# Mutating a minibinder against a Clostridium celatum DNA-binding protein

The target is the sigma factor-like helix-turn-helix DNA-binding protein from Clostridium celatum.

Target sequence: MNNSELKNSILRLRESNDFNELYLAYINKVNIISKKFNIEEHSNFLMFKLYDFLIKVDLSNFKDDVTLTSYINKCLKNWSINIRKKYATNDICSDLLVIVEIEKGYNATEFEHTHNLNFYSLINKLNDNQKLILHYRYLNQFNDSEIANKLQITRQAVYKQRKQALNILKNSI

Starting binder sequence: SELEKIIKILKEAGKKDEEAKELYDIVQRILKYFPNLTESEKKLMATMLKGYFKNYFGIELNV

In silico complex, binder last:
């Protein structure tokens, strides 16, 4: 990395709208940090936070590019920790917990409300791994890495299956 | 434009999600600072925002 040009790159951002130079300089670091802190779904949010900081930072507070780079790395770390804390305690859908429990013991038959029938029909479209991932994630509150270990698949595969399952359930609402 | 449509969707998402609201505010500050973005820069921002919706909300935006 060319630390001697960082202040100049920030000045070019401010004066010439050159987002691409800083994107190329930082996107790999943002992706690495996001993976390290298990917050890959927030990586683009982190990149936007970085732009917001770089537009506003008072460059006179930094002796050289080395001290500025060190400060930026500390900011990325601190933002990543805060995101991780927020989502480690987030119970995002109690309805998904109820849906998973009902699916375990349900065959689609007559019931009182039309949208409830459609809902059970959509649950039956989830494959076994998707049902299990939702159960672990939202009932047992395991993170995607813990689920991956339990299922002997990659964390990325857990994430993808979880998002696909949520997308199927979203179409019922 | 594609970016303008995505920003409208982000504004609505921000009514129900605190992080999406913070992201909307950041995007609005960026656009205020840089009123004359090139098409390449607009495409980069649109791509990043579409990636955000896919990864965070599980929604593929088709705008």
């Amino acid at each position: 990395m060319n630390n001697s040009e960082l202040k100049n790159s920030i000045l070019r951002l401010r004066e010439s709208n050159d987002f691409n130079e800083l994107y190329l300089a930082y996107i790999n670091k943002v992706n690495i940090i996001s993976k390290k802190f298990n917050i890959e779904e927030h990586s683009n949010f982190l990149m936007f936070k970085l732009y917001d900081f770089l537009i506003k930072v008072d460059l006179s507070n930094f002796k050289d590019d080395v001290t500025l780079t060190s400060y930026i790395n500390k900011c990325l770390k601190n933002w990543s920790i805060n995101i991780r804390k927020k989502y480690a305690t987030n119970d995002i859908c109690s309805d998904l917990l109820v849906i998973v429990e009902i699916e375990k013991g349900y065959n689609a038959t007559e019931f009182e409300h039309t949208h409830n029938l459609n809902f059970y029909s959509l649950i039956n479209k989830l494959n076994d791994n998707q049902k299990l991932i939702l159960h672990y994630r939202y009932l047992n509150q395991f993170n995607d890495s813990e689920i991956a270990n339990k299922l002997q698949i990659t964390r990325q595969a857990v994430y993808k299956q979880r998002k696909q399952a949520l997308n199927i359930l979203k179409n019922s609402i | 434009s594609e970016l303008e449509k995505i920003i409208k969707i982000l504004k609505e998402a921000g009514k129900k999600d605190e992080e999406a609201k913070e992201l909307y505010d950041i995007v609005q500050r960026i656009l205020k600072y840089f009123p004359n973005l090139t098409e390449s820069e607009k495409k980069l921002m649109a791509t990043m925002l579409k990636g955000y919706f896919k990864n965070y909300f599980g929604i593929e935006l088709n705008v």

Every structure and binding outcome described here is computed, not measured.

## 1. R29N/Y52N

Binder R29 forms a salt bridge with target D52, near the like-charged K56, and binder Y52 rests on target F45. Does R29N/Y52N undermine what the starting design already does well?

Yes, it severely undermines predicted binding. The variant cannot be placed reliably on the target. Asparagine offers neither a charge nor an aromatic ring, and either loss could be responsible.

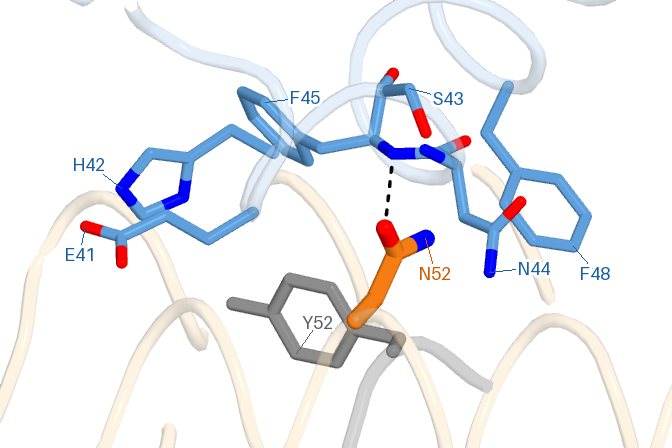
Binder Y52N near target H42, F45 and F48, with the old side chain gray, the new one orange and target residues blue. Only one of the repeated predictions is pictured each time, with dashes for its possible hydrogen bonds; the discussion ignores those that don't recur across predictions.

## 2. E18P/N55D

Binder E18 pairs with the charge of target K86, and binder N55 touches target E41. Does E18P/N55D make the binder stickier?

Yes, it is predicted to be stickier and becomes the running best. P18 has no lasting target contact, and D55 still touches target E41. Binder I30 now reaches target Y51, and the binder's own E41 hydrogen-bonds to target N17. The mutated residues' contacts do not explain the gain.

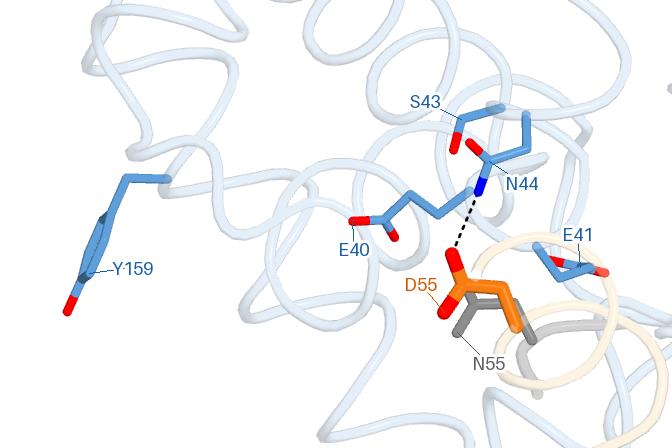
Binder N55D near target E40, E41 and N44.

## 3. L44F/G51M

In binder helix 3, L44 nestles against target F19, N20 and Y23, while G51 grazes target N44. Would L44F/G51M be expected to raise or lower binding relative to the running best?

Lower it, most likely by a lot. No convincing complex emerges. Both mutations add bulk, so crowding is a plausible cause.

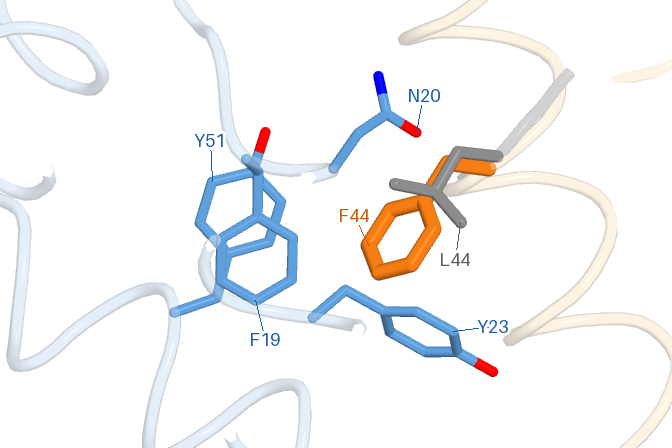
Binder L44F, overlaid on the earlier pose, near target F19, N20 and Y23.

## 4. Y33K/M45I

Binder Y33 leans on target I55, and binder M45 on target F48. Does Y33K/M45I undermine the running best?

Yes, predicted binding falls steeply. Both new residues keep the same partners, so the contacts leave the drop unexplained. Losing a ring or introducing a branched side chain may worsen the fit.

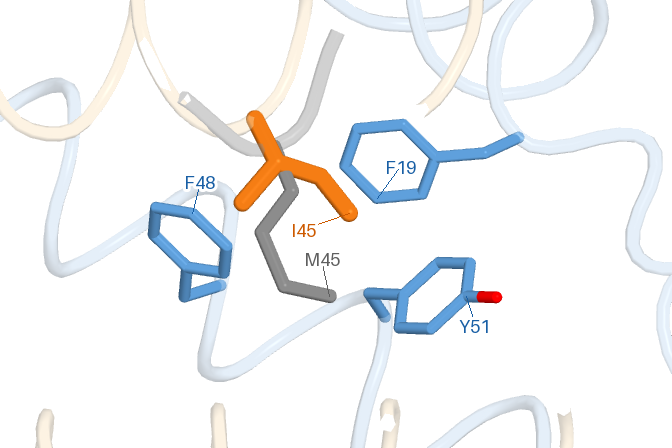
Binder M45I near target F19, F48 and Y51.

## 5. F34N/D55E

Binder loop residue F34 lies against target L13, R14, N17 and I55, and binder D55 meets target E41. Does F34N/D55E make the binder stickier?

No, it is modelled as far less sticky. N34 touches only target N17 and F19, while E55 stays beside target E41. Binder E41 moves its hydrogen bond from target N17 to the D18 backbone. Asparagine may be too short for this site, though D55E could share the blame.

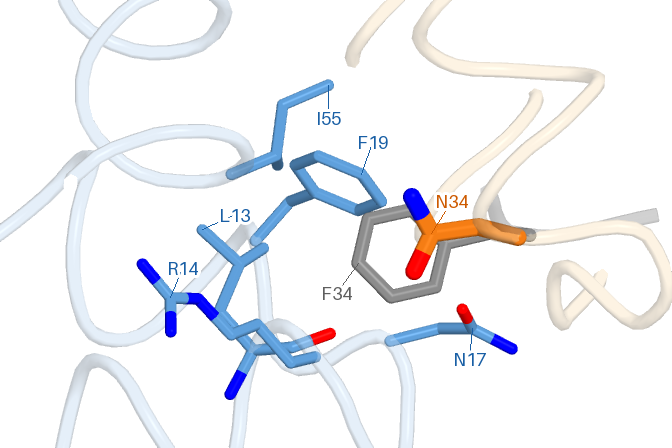
Binder F34N near target L13, N17 and F19, with the old binder overlaid on the new pose.

## 6. M48L/Y56H

Binder M48 sits among target F19, Y23, M47 and F48, and binder Y56 touches target H42. Should M48L/Y56H raise or lower binding?

Lower it, according to the prediction. L48 retains only target Y23 and F48, H56 touches target Y87, and binder M45 loses target F48. Leucine may fill this hydrophobic patch less well than flexible methionine, but its effect is not isolated.

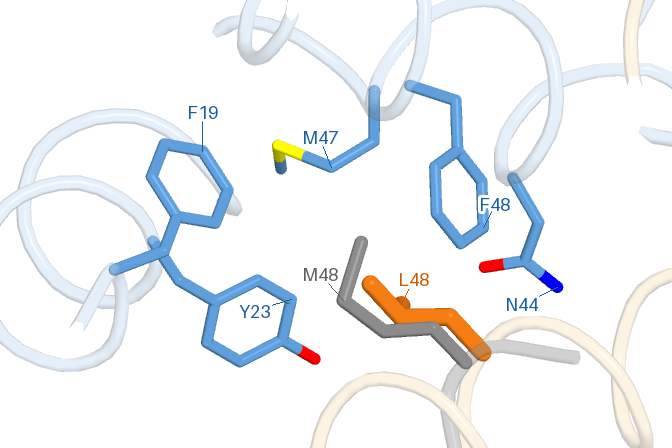
Binder M48L near target Y23, M47 and F48.

## 7. R29Q/D55G

Binder R29 makes its salt bridge to target D52, and binder D55 adjoins target E41. Does R29Q/D55G undermine the running best's strengths?

Yes, the predicted loss is large, and the binding arrangement becomes uncertain. Glutamine cannot make the salt bridge and glycine may loosen helix 3, so either could contribute.

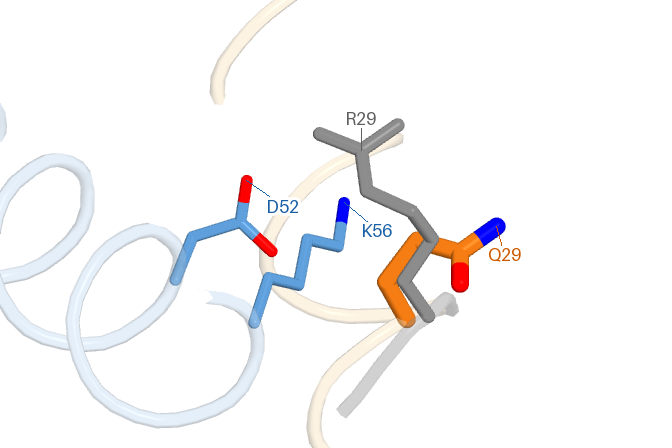
Binder R29Q near target D52 and K56.

## 8. E19R/Y52R

Binder E19 hydrogen-bonds to target H42 and touches target F45 and Y87, while binder Y52 also rests on F45. Does E19R/Y52R make the binder stickier?

No, it is predicted to be much less sticky, with no dependable placement. Both variants that replace Y52 fare badly, which suggests its ring matters, although each carries another mutation.

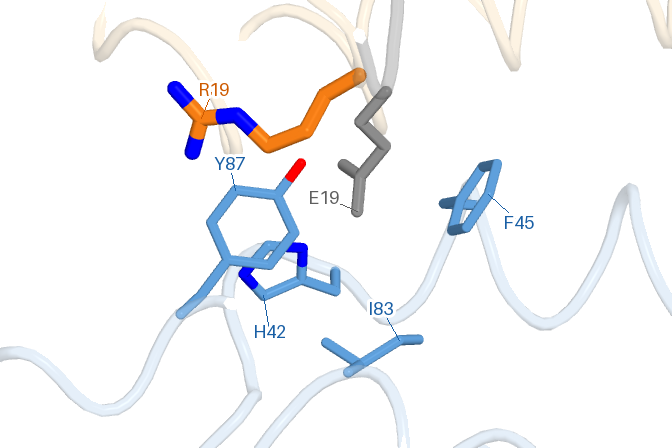
Binder E19R, overlaid on the earlier pose, near target H42, F45 and Y87.

## 9. F34Q

Binder F34 contacts target L13, R14, N17 and I55. Would F34Q be expected to raise or lower binding?

Raise it, most likely, and this variant becomes the running best. Q34 hydrogen-bonds to target Y51 and the L13 backbone while still touching N17. The binder shifts: its E22 pairs with target K86, its Y33 meets target K56, and its T38 hydrogen-bonds to target D18, though its E41 loses the bond to target N17. Glutamine seems to reach polar partners that phenylalanine cannot bond with and the shorter asparagine misses.

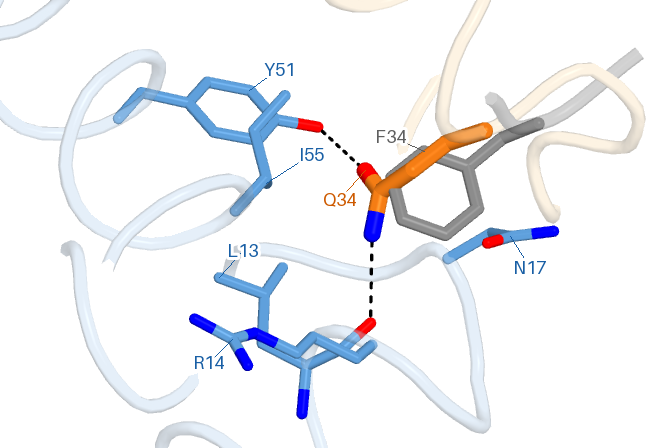
Binder F34Q near target L13, N17 and Y51.

## 10. L23R/D55H

Binder L23, in helix 2, presses against target F45 and F48, and binder D55 touches target E41. Does L23R/D55H undermine the running best?

Yes, predicted binding suffers greatly, and no trustworthy complex results. Burying arginine's charge against these phenylalanines is probably costly, though H55 may also matter.

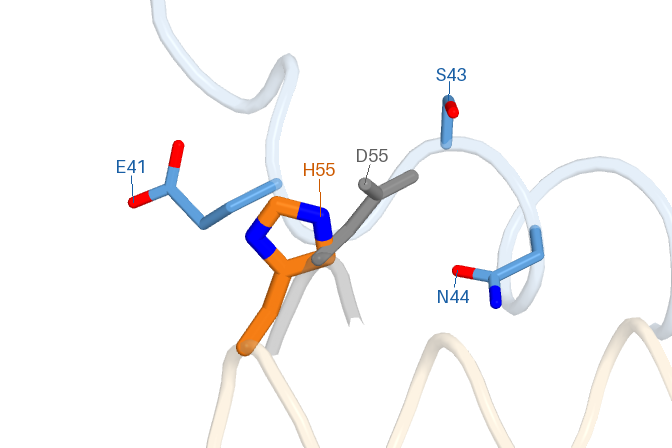
Binder D55H near target E41, S43 and N44.

## 11. I30F/E41Y

Binder I30 fits against target F48, Y51 and I55. Binder E41 hydrogen-bonds to target Y51 and the F19 backbone, and lies beside target N17 and the like-charged D18. Does I30F/E41Y make the binder stickier?

No, it is computed to be far less sticky. The binder moves, F30 loses target F48, and Y41 merely touches target F19. Binder Q34 and M45 lose their respective hydrogen bond and contact with target Y51, and the salt bridge to target K86 breaks. The larger rings may pry the surfaces apart.

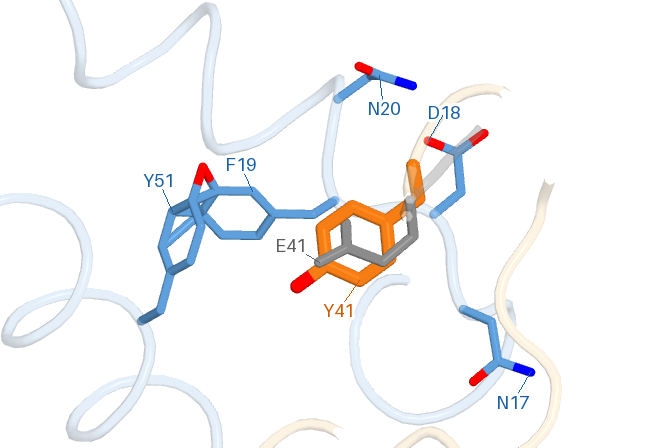
Binder E41Y near target D18, F19 and Y51.

## 12. K54R

Binder K54, in helix 3, has no persistent target contact. Would K54R raise or lower predicted binding?

Neither; it would likely leave binding unchanged, and the running best stays. The binder shifts, but R54 also finds no regular partner, as might be expected when a mutation keeps the charge and lies outside the interface.

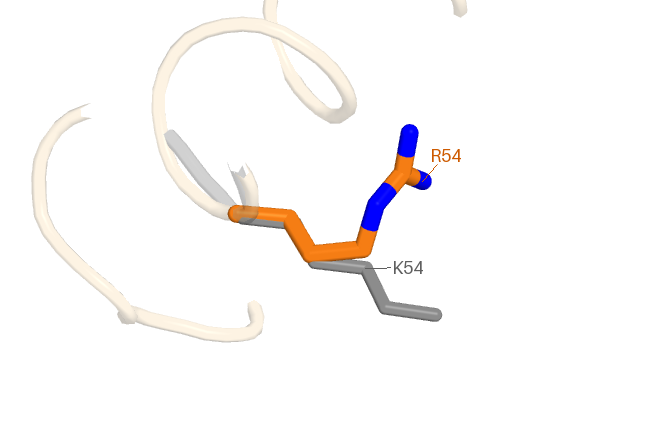
Binder K54R, with no target residue close enough to draw.

## 13. L37A

Binder loop residue L37 only brushes target N17 and Y51. Does L37A undermine the running best?

No, it keeps pace in the prediction, but is not carried forward. A37 grazes target N17. Binder Q34 loses its bond to target Y51 and binder M45 leaves target F48, without an evident cost. The leucine apparently contributes little.

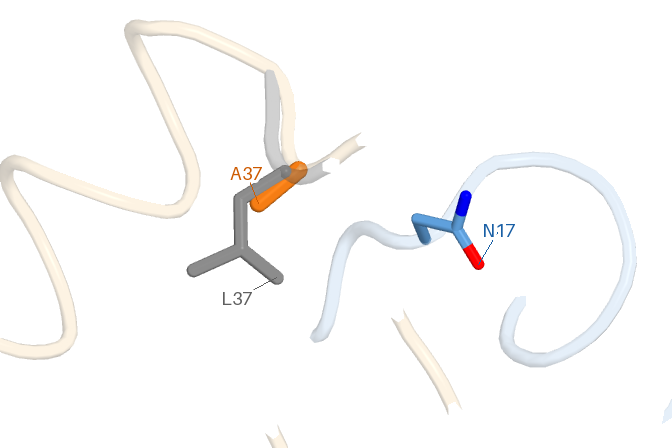
Binder L37A near target N17, with the old binder overlaid on the new pose.

## 14. N36G/E41T

The backbone of binder N36 hydrogen-bonds to target N17. Binder E41 bonds to target Y51 and the F19 backbone, close to the acidic D18. Does N36G/E41T make the binder stickier?

Yes, it is predicted to be stickier and becomes the running best. G36 keeps its backbone bond, and T41 still bonds to target F19 and touches Y51. As the binder shifts, its T38 gains a backbone-to-backbone bond with target N17 and rests against D18, and its S40 meets target F142. Binder E22 loses target K86, and binder M48 loses target F19. Threonine may relieve charge repulsion and glycine may let the loop settle, but neither is tested alone.

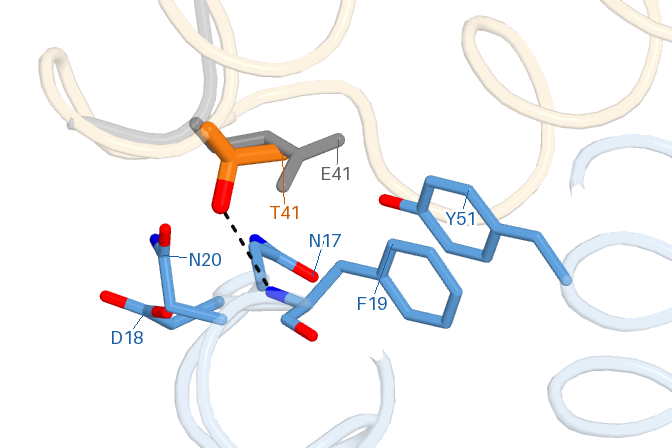
Binder E41T near target D18, F19 and Y51, with the old binder overlaid on the new pose.

## 15. M48F

Binder M48 now lies against target Y23, M47 and F48. Would M48F be expected to raise or lower binding?

Lower it, most likely. The new ring keeps those partners and adds target F19 and N44, and binder E19 reaches target Y87. However, the binder shifts, its S40 leaves target F142, and its K43 loses a hydrogen bond to the target N140 backbone. Extra bulk here seems to cost contacts elsewhere.

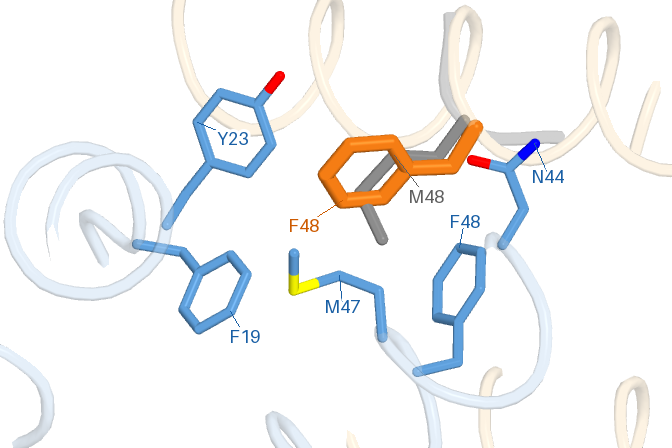
Binder M48F near target F19, Y23, N44, M47 and F48.

## 16. E22L/M48Q

Binder E22 touches target F45 and forms a salt bridge with target K49, while binder M48 meets target Y23, M47 and F48. Does E22L/M48Q undermine the running best?

Yes, predicted binding drops sharply, leaving the binder's position unresolved. Losing the charge pair, putting a polar amide in a hydrophobic patch, or both could explain it.

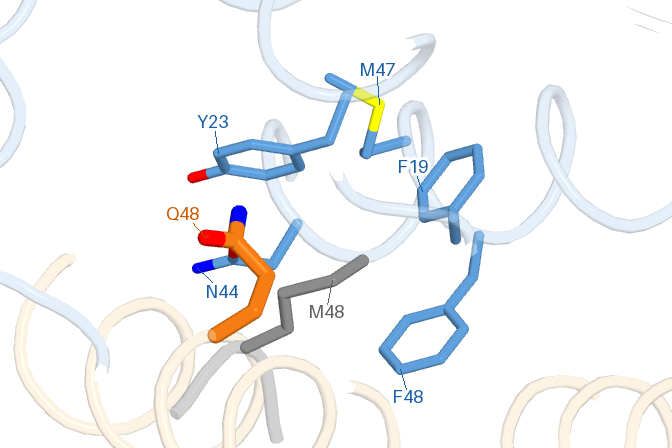
Binder M48Q, overlaid on the earlier pose, near target Y23, M47 and F48.

## 17. E22T/M45K

Binder E22 engages target F45 and K49, and binder M45 covers target F48 and Y51. Does E22T/M45K make the binder stickier?

No, it is modelled as much less sticky, with no clear binding mode. Threonine cannot keep the salt bridge, and lysine probably suits the aromatic surface poorly, but their effects cannot be separated.

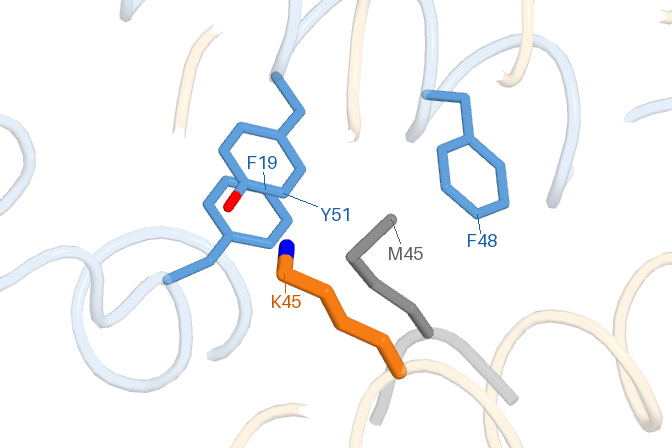
Binder M45K, overlaid on the earlier pose, near target F19, F48 and Y51.

## 18. E19A/S40D

Binder E19 hydrogen-bonds to target H42 and touches F45. Binder S40 bonds to target D18 and N20 and touches Y136 and F142. Would E19A/S40D raise or lower predicted binding?

Neither; it would likely stay about the same, and the running best stands. A19 touches target Y87, and D40 only skims target N20. Binder E22 gains bonds to target K86 and Y87, and binder I26 reaches target F45. These gains may offset the losses, which include the links from binder I30, T38 and K43 to target F48, D18 and N140, the latter two being hydrogen bonds.

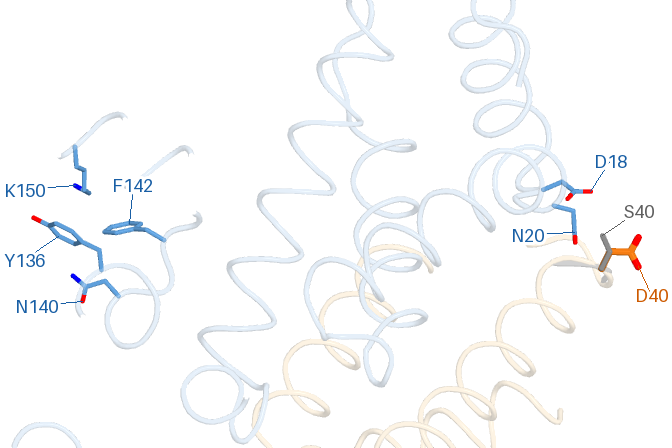
Binder S40D near target D18, N20, Y136 and F142.

## The best design and what the predictions favor

The best design is variant 14, which carries E18P/F34Q/N36G/E41T/N55D. It is predicted to bind far better than the start, with a confidently modelled interface.

Final binder sequence: SELEKIIKILKEAGKKDPEAKELYDIVQRILKYQPGLTESTKKLMATMLKGYFKDYFGIELNV

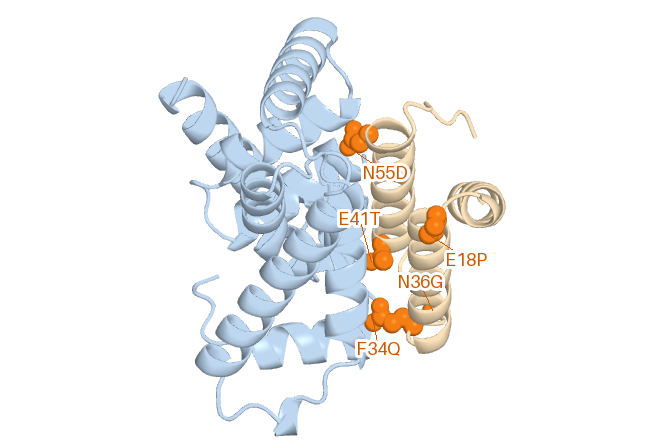
The final complex, with the target pale blue, the binder pale orange and side chains that differ from the start as orange spheres.

The predictions favor a hydrophobic center, with binder L23, I26, V27, I30, L44, M45, M48 and L49 covering the target's aromatic F19, Y23, F45, F48 and Y51. Methionine fares best of the residues tried at binder position 48. Around this center, the favored designs retain binder Y33, Y52 and Y56, along with salt bridges from binder E22 and R29 to target K49 and D52.

Near target N17 to N20, the predictions favor hydrogen bonding from the binder's loop and the start of helix 3, with glutamine at 34 and the pairing of glycine at 36 with threonine at 41. Binder positions 37 and 54 tolerate the mutations tried, as do 19 and 40 in E19A/S40D.

The predictions argue against larger rings at binder positions 30, 41, 44 and 48, charged or polar residues in the hydrophobic center, and removal of the salt bridges to target K49 and D52. Apart from M48F, these warnings rest on paired mutations, so each position's share remains uncertain.